The surface this nanobody covered was built mostly from β-strands, with an aromatic and aliphatic patch bordered by acidic loops. It belonged to a DUF1579 domain-containing protein from Mucilaginibacter. Every structure here, and every gain, loss or tie, was computed rather than measured.

Target sequence: MIIKKKPKPNPELKKLDKLVGIWNVSGEVCGQVSYSWMEGGFFLVQYVDLEGAKGLEFIGYDEEKGVLRSHYFDDDGKVLEYTYKINETDHIVSIDMPGIKGDFNGKYSNNGNTISGNWHWKQNGEELGYKAIFTKVHLS

Starting nanobody: QLQLVESGGGLVQAGGSMRLSCAASGTIDKLIIGWHRQAPGKQRELVAKIGQRSTYYDDSVKGRFTISRDNTKNTVYLQMNSLKVEDTAVYYCAAGQYLGPYELYWGQGTQVTVSS

The two are predicted to dock like this:
């Protein structure tokens, strides 16, 4: 029997480290999101609770496309796909699926403890969106 | 498929009050419900919306309009006080997550006309 070497997470996933923790969401919608690494470090798991709508999102690295890509599983049986673009100042999330195209354009502030931004998407010819502020809570 | 039916529109004099209702064919307790309006020659605009934990009002109606919900009746209300001629529009009820899903359900609208 040959024991295979353990694969390692893609270094691009380290850009997600600053998300780890619990964030209060305010603005046009209210709730909480939290992020934690799944065992092994290949997926950051986001738990979403916004206005009572709940879901889990698994954020990983798509080796074929070379992007941070996620799958979001909601409490109504839907699955959405997003891509992430994260750097020192920007928190950008994009969706491009049949019938929906949009993005979240967020900016980090307060030493990375605040994300301020807005969602915009187009659905059946209608422009939709909301503004939101994510504020990191203290870990105790 | 969720269906929404608006009611309560009509003609009212400036300074008056009116209550709109949005009756849903199914459960709305996990949905955000919004009232939008479209005046002649203008784009449709969000007026107010209500979620489980929050309400939102456009600045033009803040203090005059109140959105509320009764989840047991699957109904959302818009109480409109101190009405102005500029509030004249077709009012649409919409429901969904407002969080990025491409399915947002729309009613057919109810006319509100405010006369001076």
């Amino acid at each position: 029997m040959i024991i295979k070497k353990k694969p390692k997470p893609n270094p691009e996933l380290k850009k997600l480290d600053k998300l780890v923790g619990i964030w209060n969401v305010s603005g046009e919608v209210c709730g909480q999101v939290s992020y934690s690494w799944m065992e092994g470090g290949f997926f950051l798991v986001q738990y979403v609770d916004l206005e009572g709508a709940k879901g889990l999102e698994f954020i990983g690295y798509d080796e074929e496309k070379g992007v941070l890509r996620s799958h979001y599983f909601d409490d109504d049986g839907k699955v959405l796909e997003y891509t992430y673009k994260i750097n020192e100042t920007d928190h950008i999330v994009s969706i491009d699926m049949p019938g929906i195209k949009g993005d979240f354009n967020g900016k980090y502030s307060n030493n990375g403890n605040t994300i301020s931004g807005n969602w915009h998407w187009k659905q059946n010819g209608e422009e939709l969106g909301y503004k939101a502020i994510f504020t990191k809570v203290h870990l105790s | 498929q969720l269906q929404l039916v608006e009611s309560g529109g009509g003609l009212v004099q400036a300074g008056g009050s009116m209550r709109l209702s949005c009756a849903a064919s199914g459960t709305i307790d996990k949905l955000i419900i919004g009232w939008h309006r479209q005046a002649p020659g203008k784009q449709r605009e969000l007026v107010a919306k209500i979620g489980q934990r929050s309400t939102y009002y456009d600045d033009s109606v803040k203090g005059r309009f109140t959105i509320s919900r009764d989840n047991t009746k699957n109904t959302v209300y818009l109480q409109m006080n101190s009405l102005k001629v500029e509030d004249t529009a077709v009012y649409y009820c919409a429901a969904g997550q407002y969080l990025g899903p491409y399915e947002l359900y729309w009613g057919q609208g109810t006319q509100v006309t405010v006369s001076s």

Numbering runs sequentially along each chain, not by an antibody scheme. At the start, the binder's CDR2 lay against target Glu28, Cys30, Asp49 and Glu51, while CDR1 reached target Asp75 and CDR3 met target Gln123 and Leu128. Each variant was made from the template, meaning the best design so far.

## Variant 1: L99R, Y102E

In CDR3, Leu99 only grazed target Ala53 and Tyr130, and Tyr102 grazed target Gln123. For L99R with Y102E, the predicted call was no real difference, so the template stayed. Arg99 formed a salt bridge to target Glu57 and hydrogen bonds to target Tyr72 and Tyr82. However, the pose shifted and salt bridges to target Glu28, Asp49 and Asp75 broke, perhaps cancelling the gain.

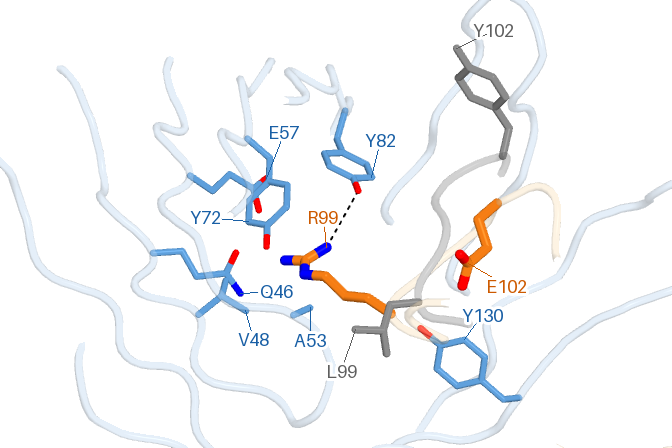
L99R and Y102E near target Glu57, Tyr72 and Tyr82, with old side chains gray, new ones orange and target residues blue. Dashes in these pictures mark polar contacts in a single prediction; some don't hold up in repeat predictions, and the text doesn't count them.

## Variant 2: K30H, Y98F, P101Q, E103Y

Lys30 in CDR1 paired with target Asp75, while Tyr98, Pro101 and Glu103 in CDR3 made only glancing contacts. These mutations sent predicted binding far below the template's. No reliable pose emerged; losing the lysine's charge may have contributed.

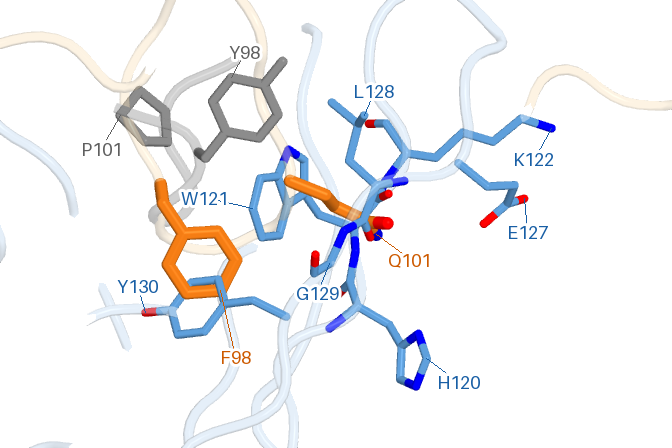
P101Q and Y98F, laid onto the template's pose, near target Trp121, Leu128 and Tyr130.

## Variant 3: P101W, Y102A

The binder's Pro101 brushed target Ile100 and Trp121, and Tyr102 brushed target Gln123. Following P101W and Y102A, the target was predicted to be bound far worse than by the template. The binder could not be placed with confidence, so crowding by the tryptophan is only a guess.

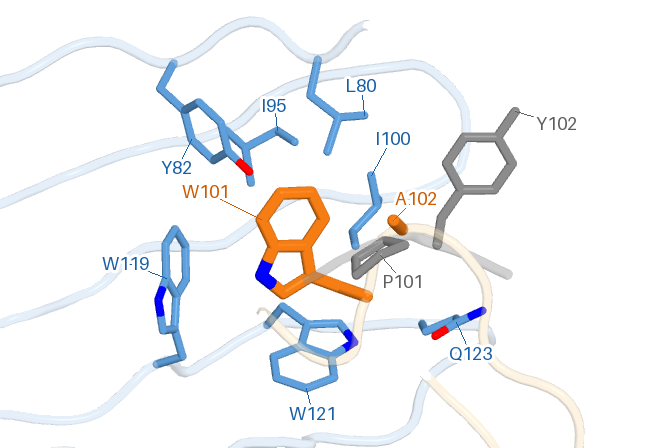
P101W and Y102A near target Ile100, Trp119, Trp121 and Gln123.

## Variant 4: Q52K, G100L

Gln52 in CDR2 lay against target Glu51 and made a backbone hydrogen bond to it; Gly100 in CDR3 skimmed target Trp121. The Q52K, G100L variant showed poorer predicted binding. Lys52 kept the backbone bond and Leu100 reached target Ala53, Tyr72 and Leu80, but the pose moved and salt bridges to target Glu28 and Asp49 were lost. Accommodating the leucine may have pulled CDR2 out of position.

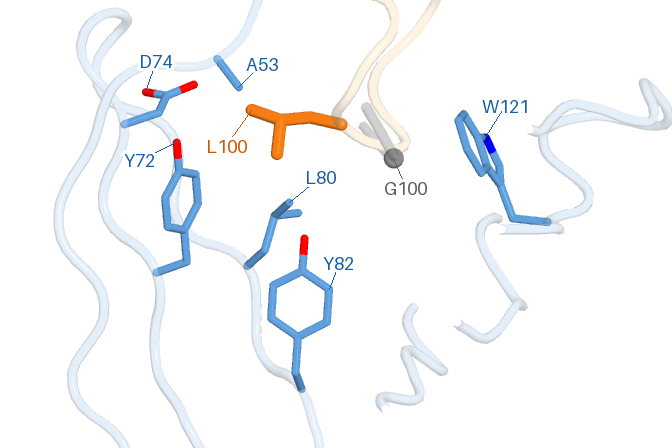
G100L beside target Ala53, Tyr72 and Leu80.

## Variant 5: G100S, P101Y

The binder's Gly100 and Pro101 both sat at the fringe of target Trp121, the proline also near target Ile100. With G100S and P101Y in place, modelled engagement was far worse than the template's. There was no dependable pose, though the result again suggested that this stretch of CDR3 tolerated added bulk poorly.

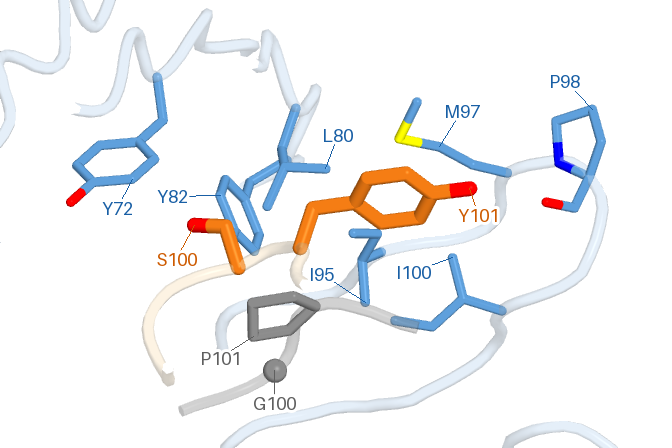
P101Y and G100S, laid onto the template's pose, near target Tyr82, Ile95 and Ile100.

## Variant 6: S54E, L104Y

Ser54 in CDR2 touched target Cys30 and hydrogen-bonded to target Glu51. Leu104 in CDR3 rested on target Leu128, with a backbone bond to target Gln123. For S54E with L104Y, the computed call was far worse. No trustworthy pose resulted, but a carboxylate beside target Glu51 would plausibly be repelled.

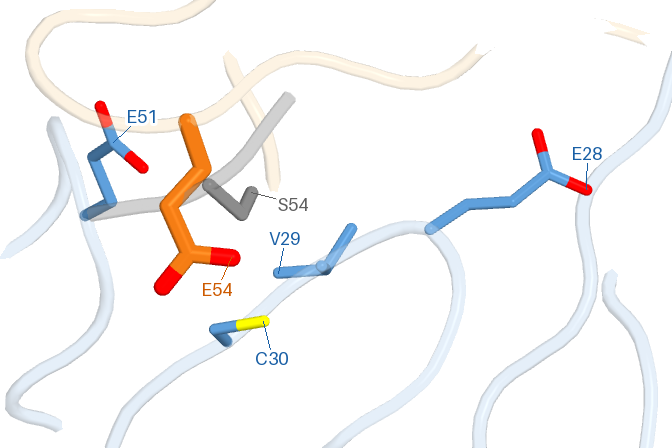
S54E near target Glu28, Cys30 and Glu51.

## Variant 7: L99T, E103I

In CDR3, Leu99 scarcely met target Ala53 and Tyr130, and Glu103 scarcely met target Gln123. L99T and E103I on the binder raised predicted binding, and this became the template. Thr99 packed against target Tyr72 and Leu80 and made a backbone hydrogen bond to target Tyr82, while the binder's Tyr102 gained one to target Trp121. Ile103 only brushed the surface. The smaller, branched threonine may have let the loop settle, although removing a negative charge near an acidic target could also have helped.

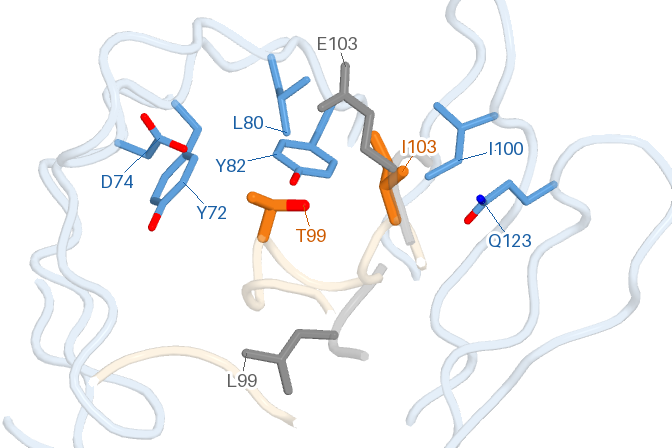
L99T and E103I, with the old binder laid onto the new pose, near target Tyr72, Leu80, Tyr82 and Ile100.

## Variant 8: K30N, Q52S, T99W, Y102F

The binder's Lys30 now paired with target Asp75 and Asp76, and Gln52 held target Glu51 and Gly52. Thr99 sat on target Tyr72 and Leu80, and Tyr102 on target Trp121 and Tyr130. Following these mutations, the target was expected to be bound far worse. Without a credible pose, lost charge at position 30 could not be separated from added bulk at 99 or the other changes.

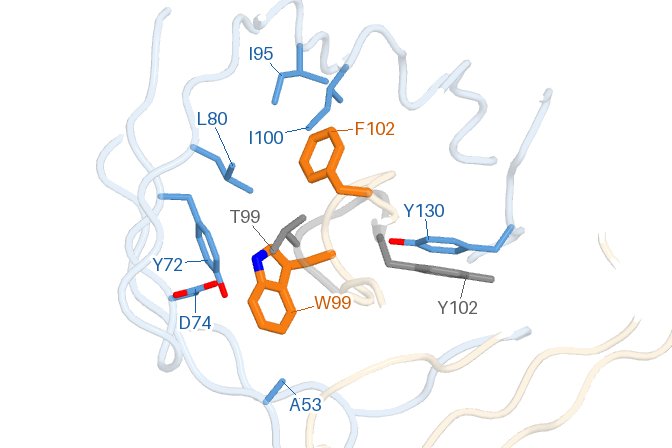
T99W and Y102F near target Tyr72, Leu80 and Tyr130.

## Variant 9: D29G, R53Q, S54D, Y102T

Asp29 in CDR1 hardly reached the target. In CDR2, Arg53 paired with target Asp49 and Ser54 bonded to target Glu51, while CDR3's Tyr102 lay on target Trp121 and Tyr130. This variant showed much poorer predicted binding. It had no convincing pose, but making CDR2 more negative opposite acidic residues was a likely liability.

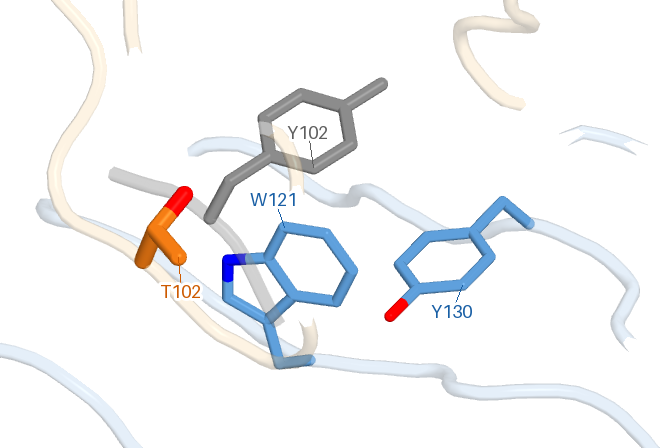
Y102T beside target Trp121 and Tyr130.

## Variant 10: Q97R, Y102E

Gln97 in CDR3 touched target Ala53 and hydrogen-bonded to target Asp75, and Tyr102 leaned on target Trp121 and Tyr130. With Q97R and Y102E in place, predicted engagement was worse than the template's. Arg97 formed salt bridges with target Asp74, Asp75 and Asp76, but Glu102 ended up near that same Asp74. The pose shifted and the binder's Lys30 lost packing, so repulsion may have outweighed the new pairing.

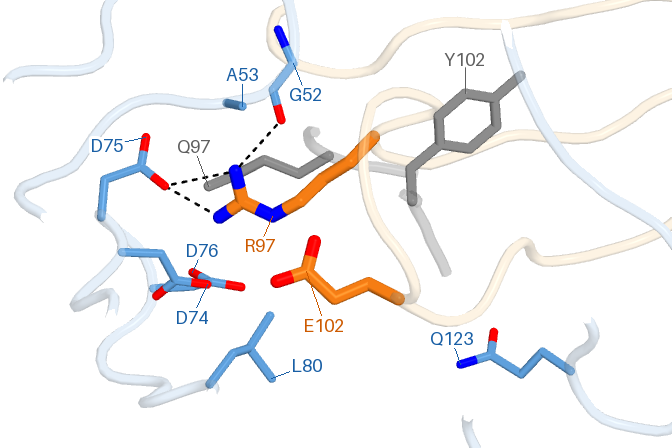
Q97R and Y102E near target Asp74, Asp75 and Asp76.

## Variant 11: K49Y, Y102F

Lys49 in CDR2 formed a salt bridge with target Glu28, and Tyr102 still covered target Trp121 and Tyr130. For K49Y with Y102F, the predicted call was far worse. No pose was secure. Losing the salt bridge seems the larger chemical change, but the missing hydroxyl at 102 was never tested alone.

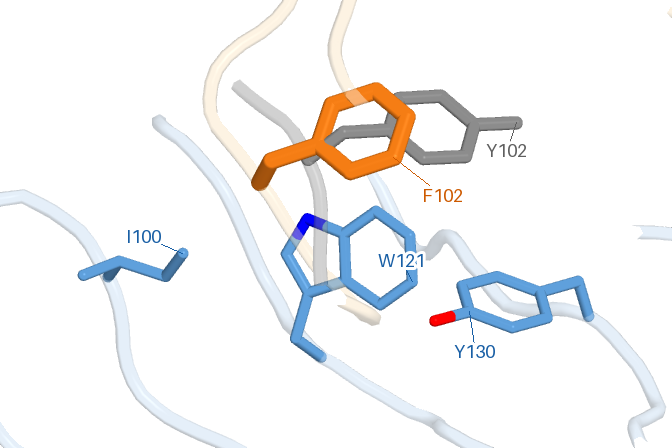
Y102F, laid onto the template's pose, near target Ile100, Trp121 and Tyr130.

## Variant 12: G51L, Y102R

Gly51 in CDR2 lay just within reach of target Glu51, and Tyr102 held its place on target Trp121 and Tyr130. G51L and Y102R on the binder lowered computed binding sharply. No reliable complex was available to explain this, although a leucine could have distorted CDR2.

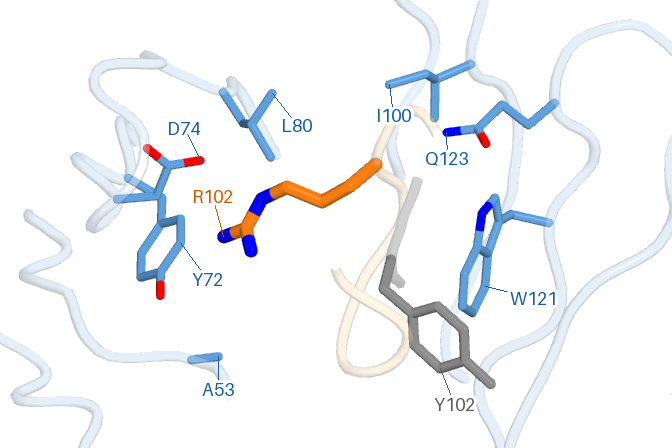
Y102R near target Tyr72, Asp74 and Trp121.

## Variant 13: I33V, Q97R, P101V, Y102Q

Ile33 in CDR1 had no lasting target contact. In CDR3, Gln97 bonded to target Asp75, Pro101 lay on target Ile100, Trp119 and Trp121, and Tyr102 on target Trp121 and Tyr130. Following these mutations, the target was predicted to be bound better, and all were carried into the template.

Arg97 paired with target Asp75 and Asp76. Val101 added packing on target Ile95 and a backbone bond to target Tyr82, Gln102 stayed on target Trp121, and the binder's Gly100 gained a backbone bond to target Trp119. Compared with variant 10, the arginine may have benefited from a neutral residue at 102, but no single mutation can take the credit.

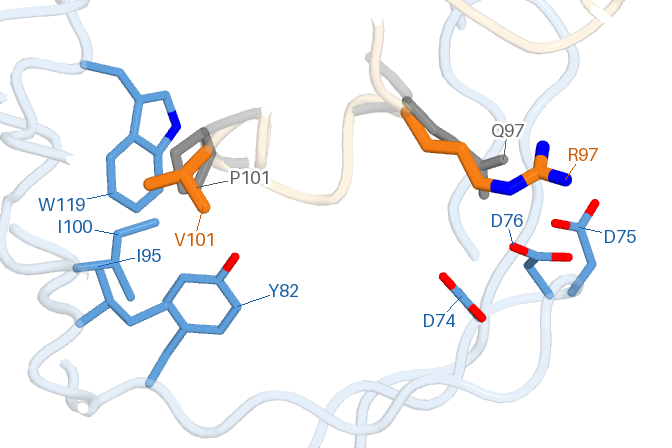
P101V and Q97R near target Asp75, Asp76, Ile95 and Trp119.

## Variant 14: I32V, Y56F

Ile32 in CDR1 rested against target Glu51, and Tyr56 in CDR2 against target Glu28. The I32V, Y56F variant showed better predicted binding and became the template. Both trimmed side chains kept their partners, while the binder's Tyr98 lost contact with target Glu51 and Gln102 lost its backbone bond to target Trp121. The contacts did not explain the gain.

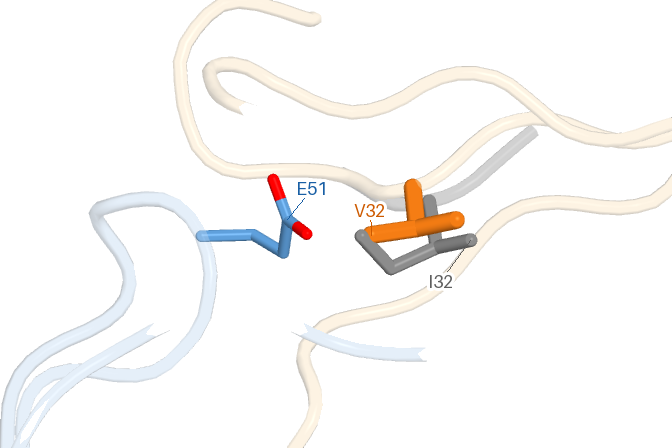
I32V beside target Glu51.

## Variant 15: D29G, R53Y, T99G, V101P

The binder's Asp29 grazed target Glu51, and Arg53 paired with target Asp49. Thr99 lay on target Tyr72 and Leu80, and Val101 on target Ile95, Trp119 and Trp121. With these mutations in place, modelled engagement was far worse. Tyr53 traded the salt bridge for a hydrogen bond, and Gly99 lost the threonine's packing. Pro101 still packed extensively, but the backbone bond from Gly100 to target Trp119 disappeared. These losses probably added up.

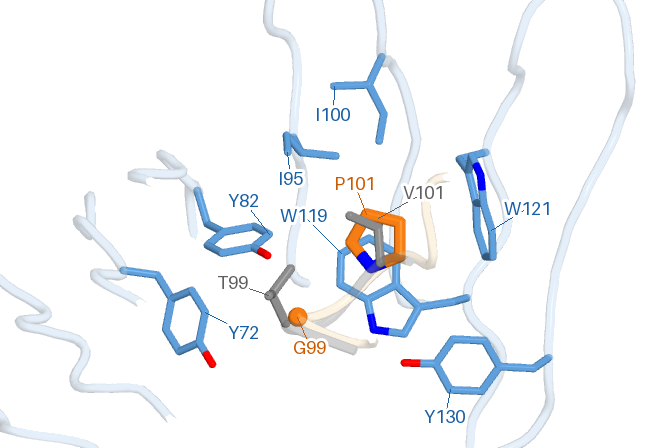
V101P and T99G near target Tyr72, Tyr82, Trp119 and Trp121.

## Variant 16: K30L, R97L, G100W, V101K

The binder's Lys30 and Arg97 held the acidic loop around target Asp75. Gly100 made backbone bonds to target Trp119 and Tyr130, and Val101 sat against the target's hydrophobic patch. The computed call for these mutations was far worse. The binder took a different pose, with Trp100 against target Val48 and Leu50 and Lys101 paired with target Glu57. Those contacts apparently could not replace the original charge pairing and fit.

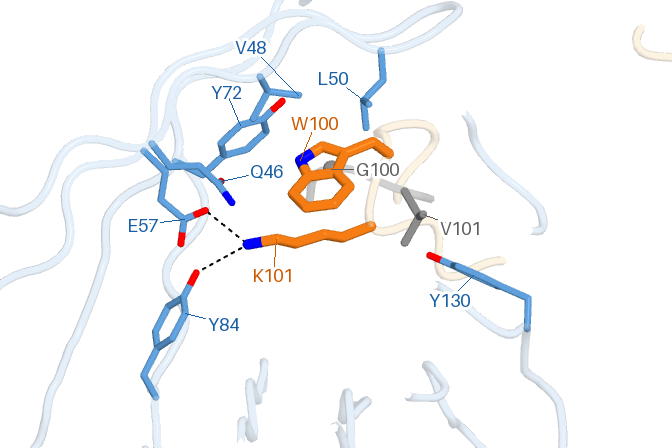
G100W and V101K, with the old binder laid onto the new pose, near target Val48, Leu50 and Glu57.

## Variant 17: D29L, R97K, G100K, L104F

The binder's Asp29 was peripheral, and Arg97 paired with target Asp75 and Asp76. Gly100 bonded to target Trp119 and Tyr130, and Leu104 held target Gln123 and Leu128. These mutations brought predicted binding far down. Lys97 kept the acidic partners and Lys100 reached target Glu57, but Phe104 lost the leucine's grip, and binder residues 98, 99 and 102 each lost packing. Fitting a lysine at 100 may have unseated its neighbours.

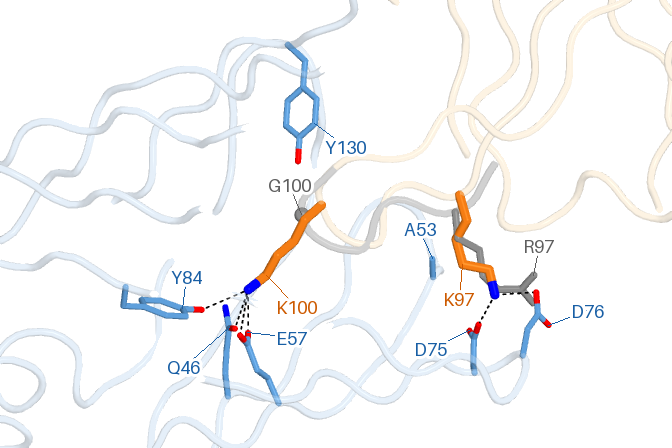
G100K and R97K near target Glu57, Asp75, Asp76 and Tyr84.

## Variant 18: G100E, Y105R

In CDR3, Gly100 made its backbone bonds to target Trp119 and Tyr130, and Tyr105 lightly touched target Lys78. Following G100E and Y105R, the target was expected to be bound far worse. No pose could be trusted, but a glutamate pointing where Lys100 had would face target Glu57 and might be repelled.

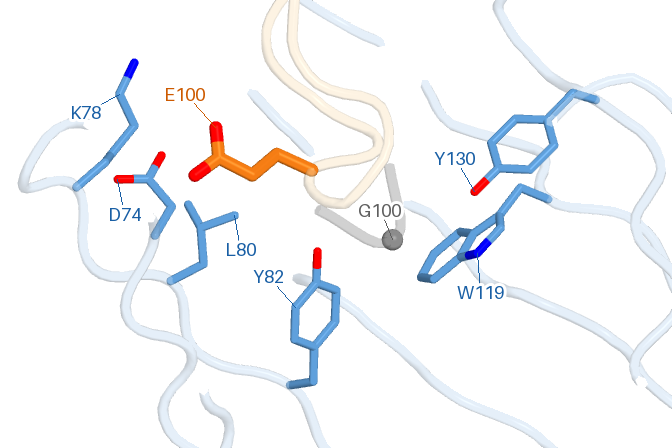
G100E, laid onto the template's pose, near target Tyr82, Trp119 and Tyr130.

## The final design and what the target favored

The best design was variant 14, carrying I32V, I33V, Y56F, Q97R, L99T, P101V, Y102Q and E103I. It was predicted to bind far better than the start, with a confidently modelled interface.

Final sequence: QLQLVESGGGLVQAGGSMRLSCAASGTIDKLVVGWHRQAPGKQRELVAKIGQRSTFYDDSVKGRFTISRDNTKNTVYLQMNSLKVEDTAVYYCAAGRYTGVQILYWGQGTQVTVSS

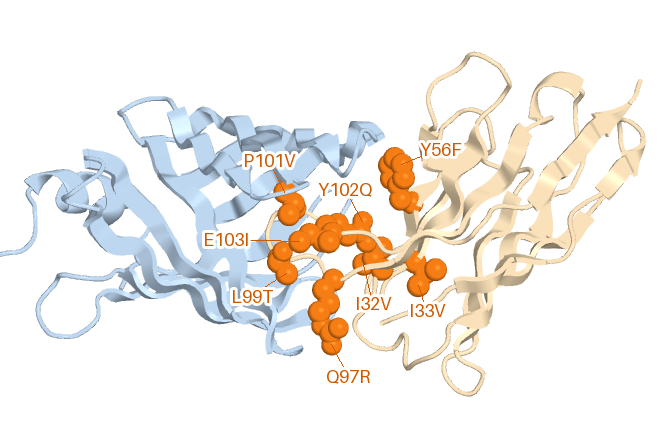
The whole final complex, with the target pale blue, the binder pale orange and side chains that differ from the start as orange spheres.

The predictions favored positive charge facing the target's acidic residues: binder Lys30 and Arg97 at the target's Asp75 loop, Lys49 at target Glu28, Arg53 at target Asp49, and framework Arg44 at target Glu126. Neutral binder residues, Val32, Gln52 and Ser54, surrounded target Glu51.

On the hydrophobic patch, they favored a compact Thr99, Gly100, Val101 segment in CDR3, combining modest branched side chains with backbone bonds to target Tyr82, Trp119 and Tyr130. The binder's Tyr98, Ile103 and Leu104 supplied flanking hydrophobic packing, and neutral Gln102 lay on target Trp121.

They disfavored acidic residues at binder position 54, removal of the basic anchors, large residues at 101, and every replacement tried for Gly100. New contacts did not pay when established ones were lost to a shifted pose. Because mutations always came in groups, these position-by-position preferences remain inferences.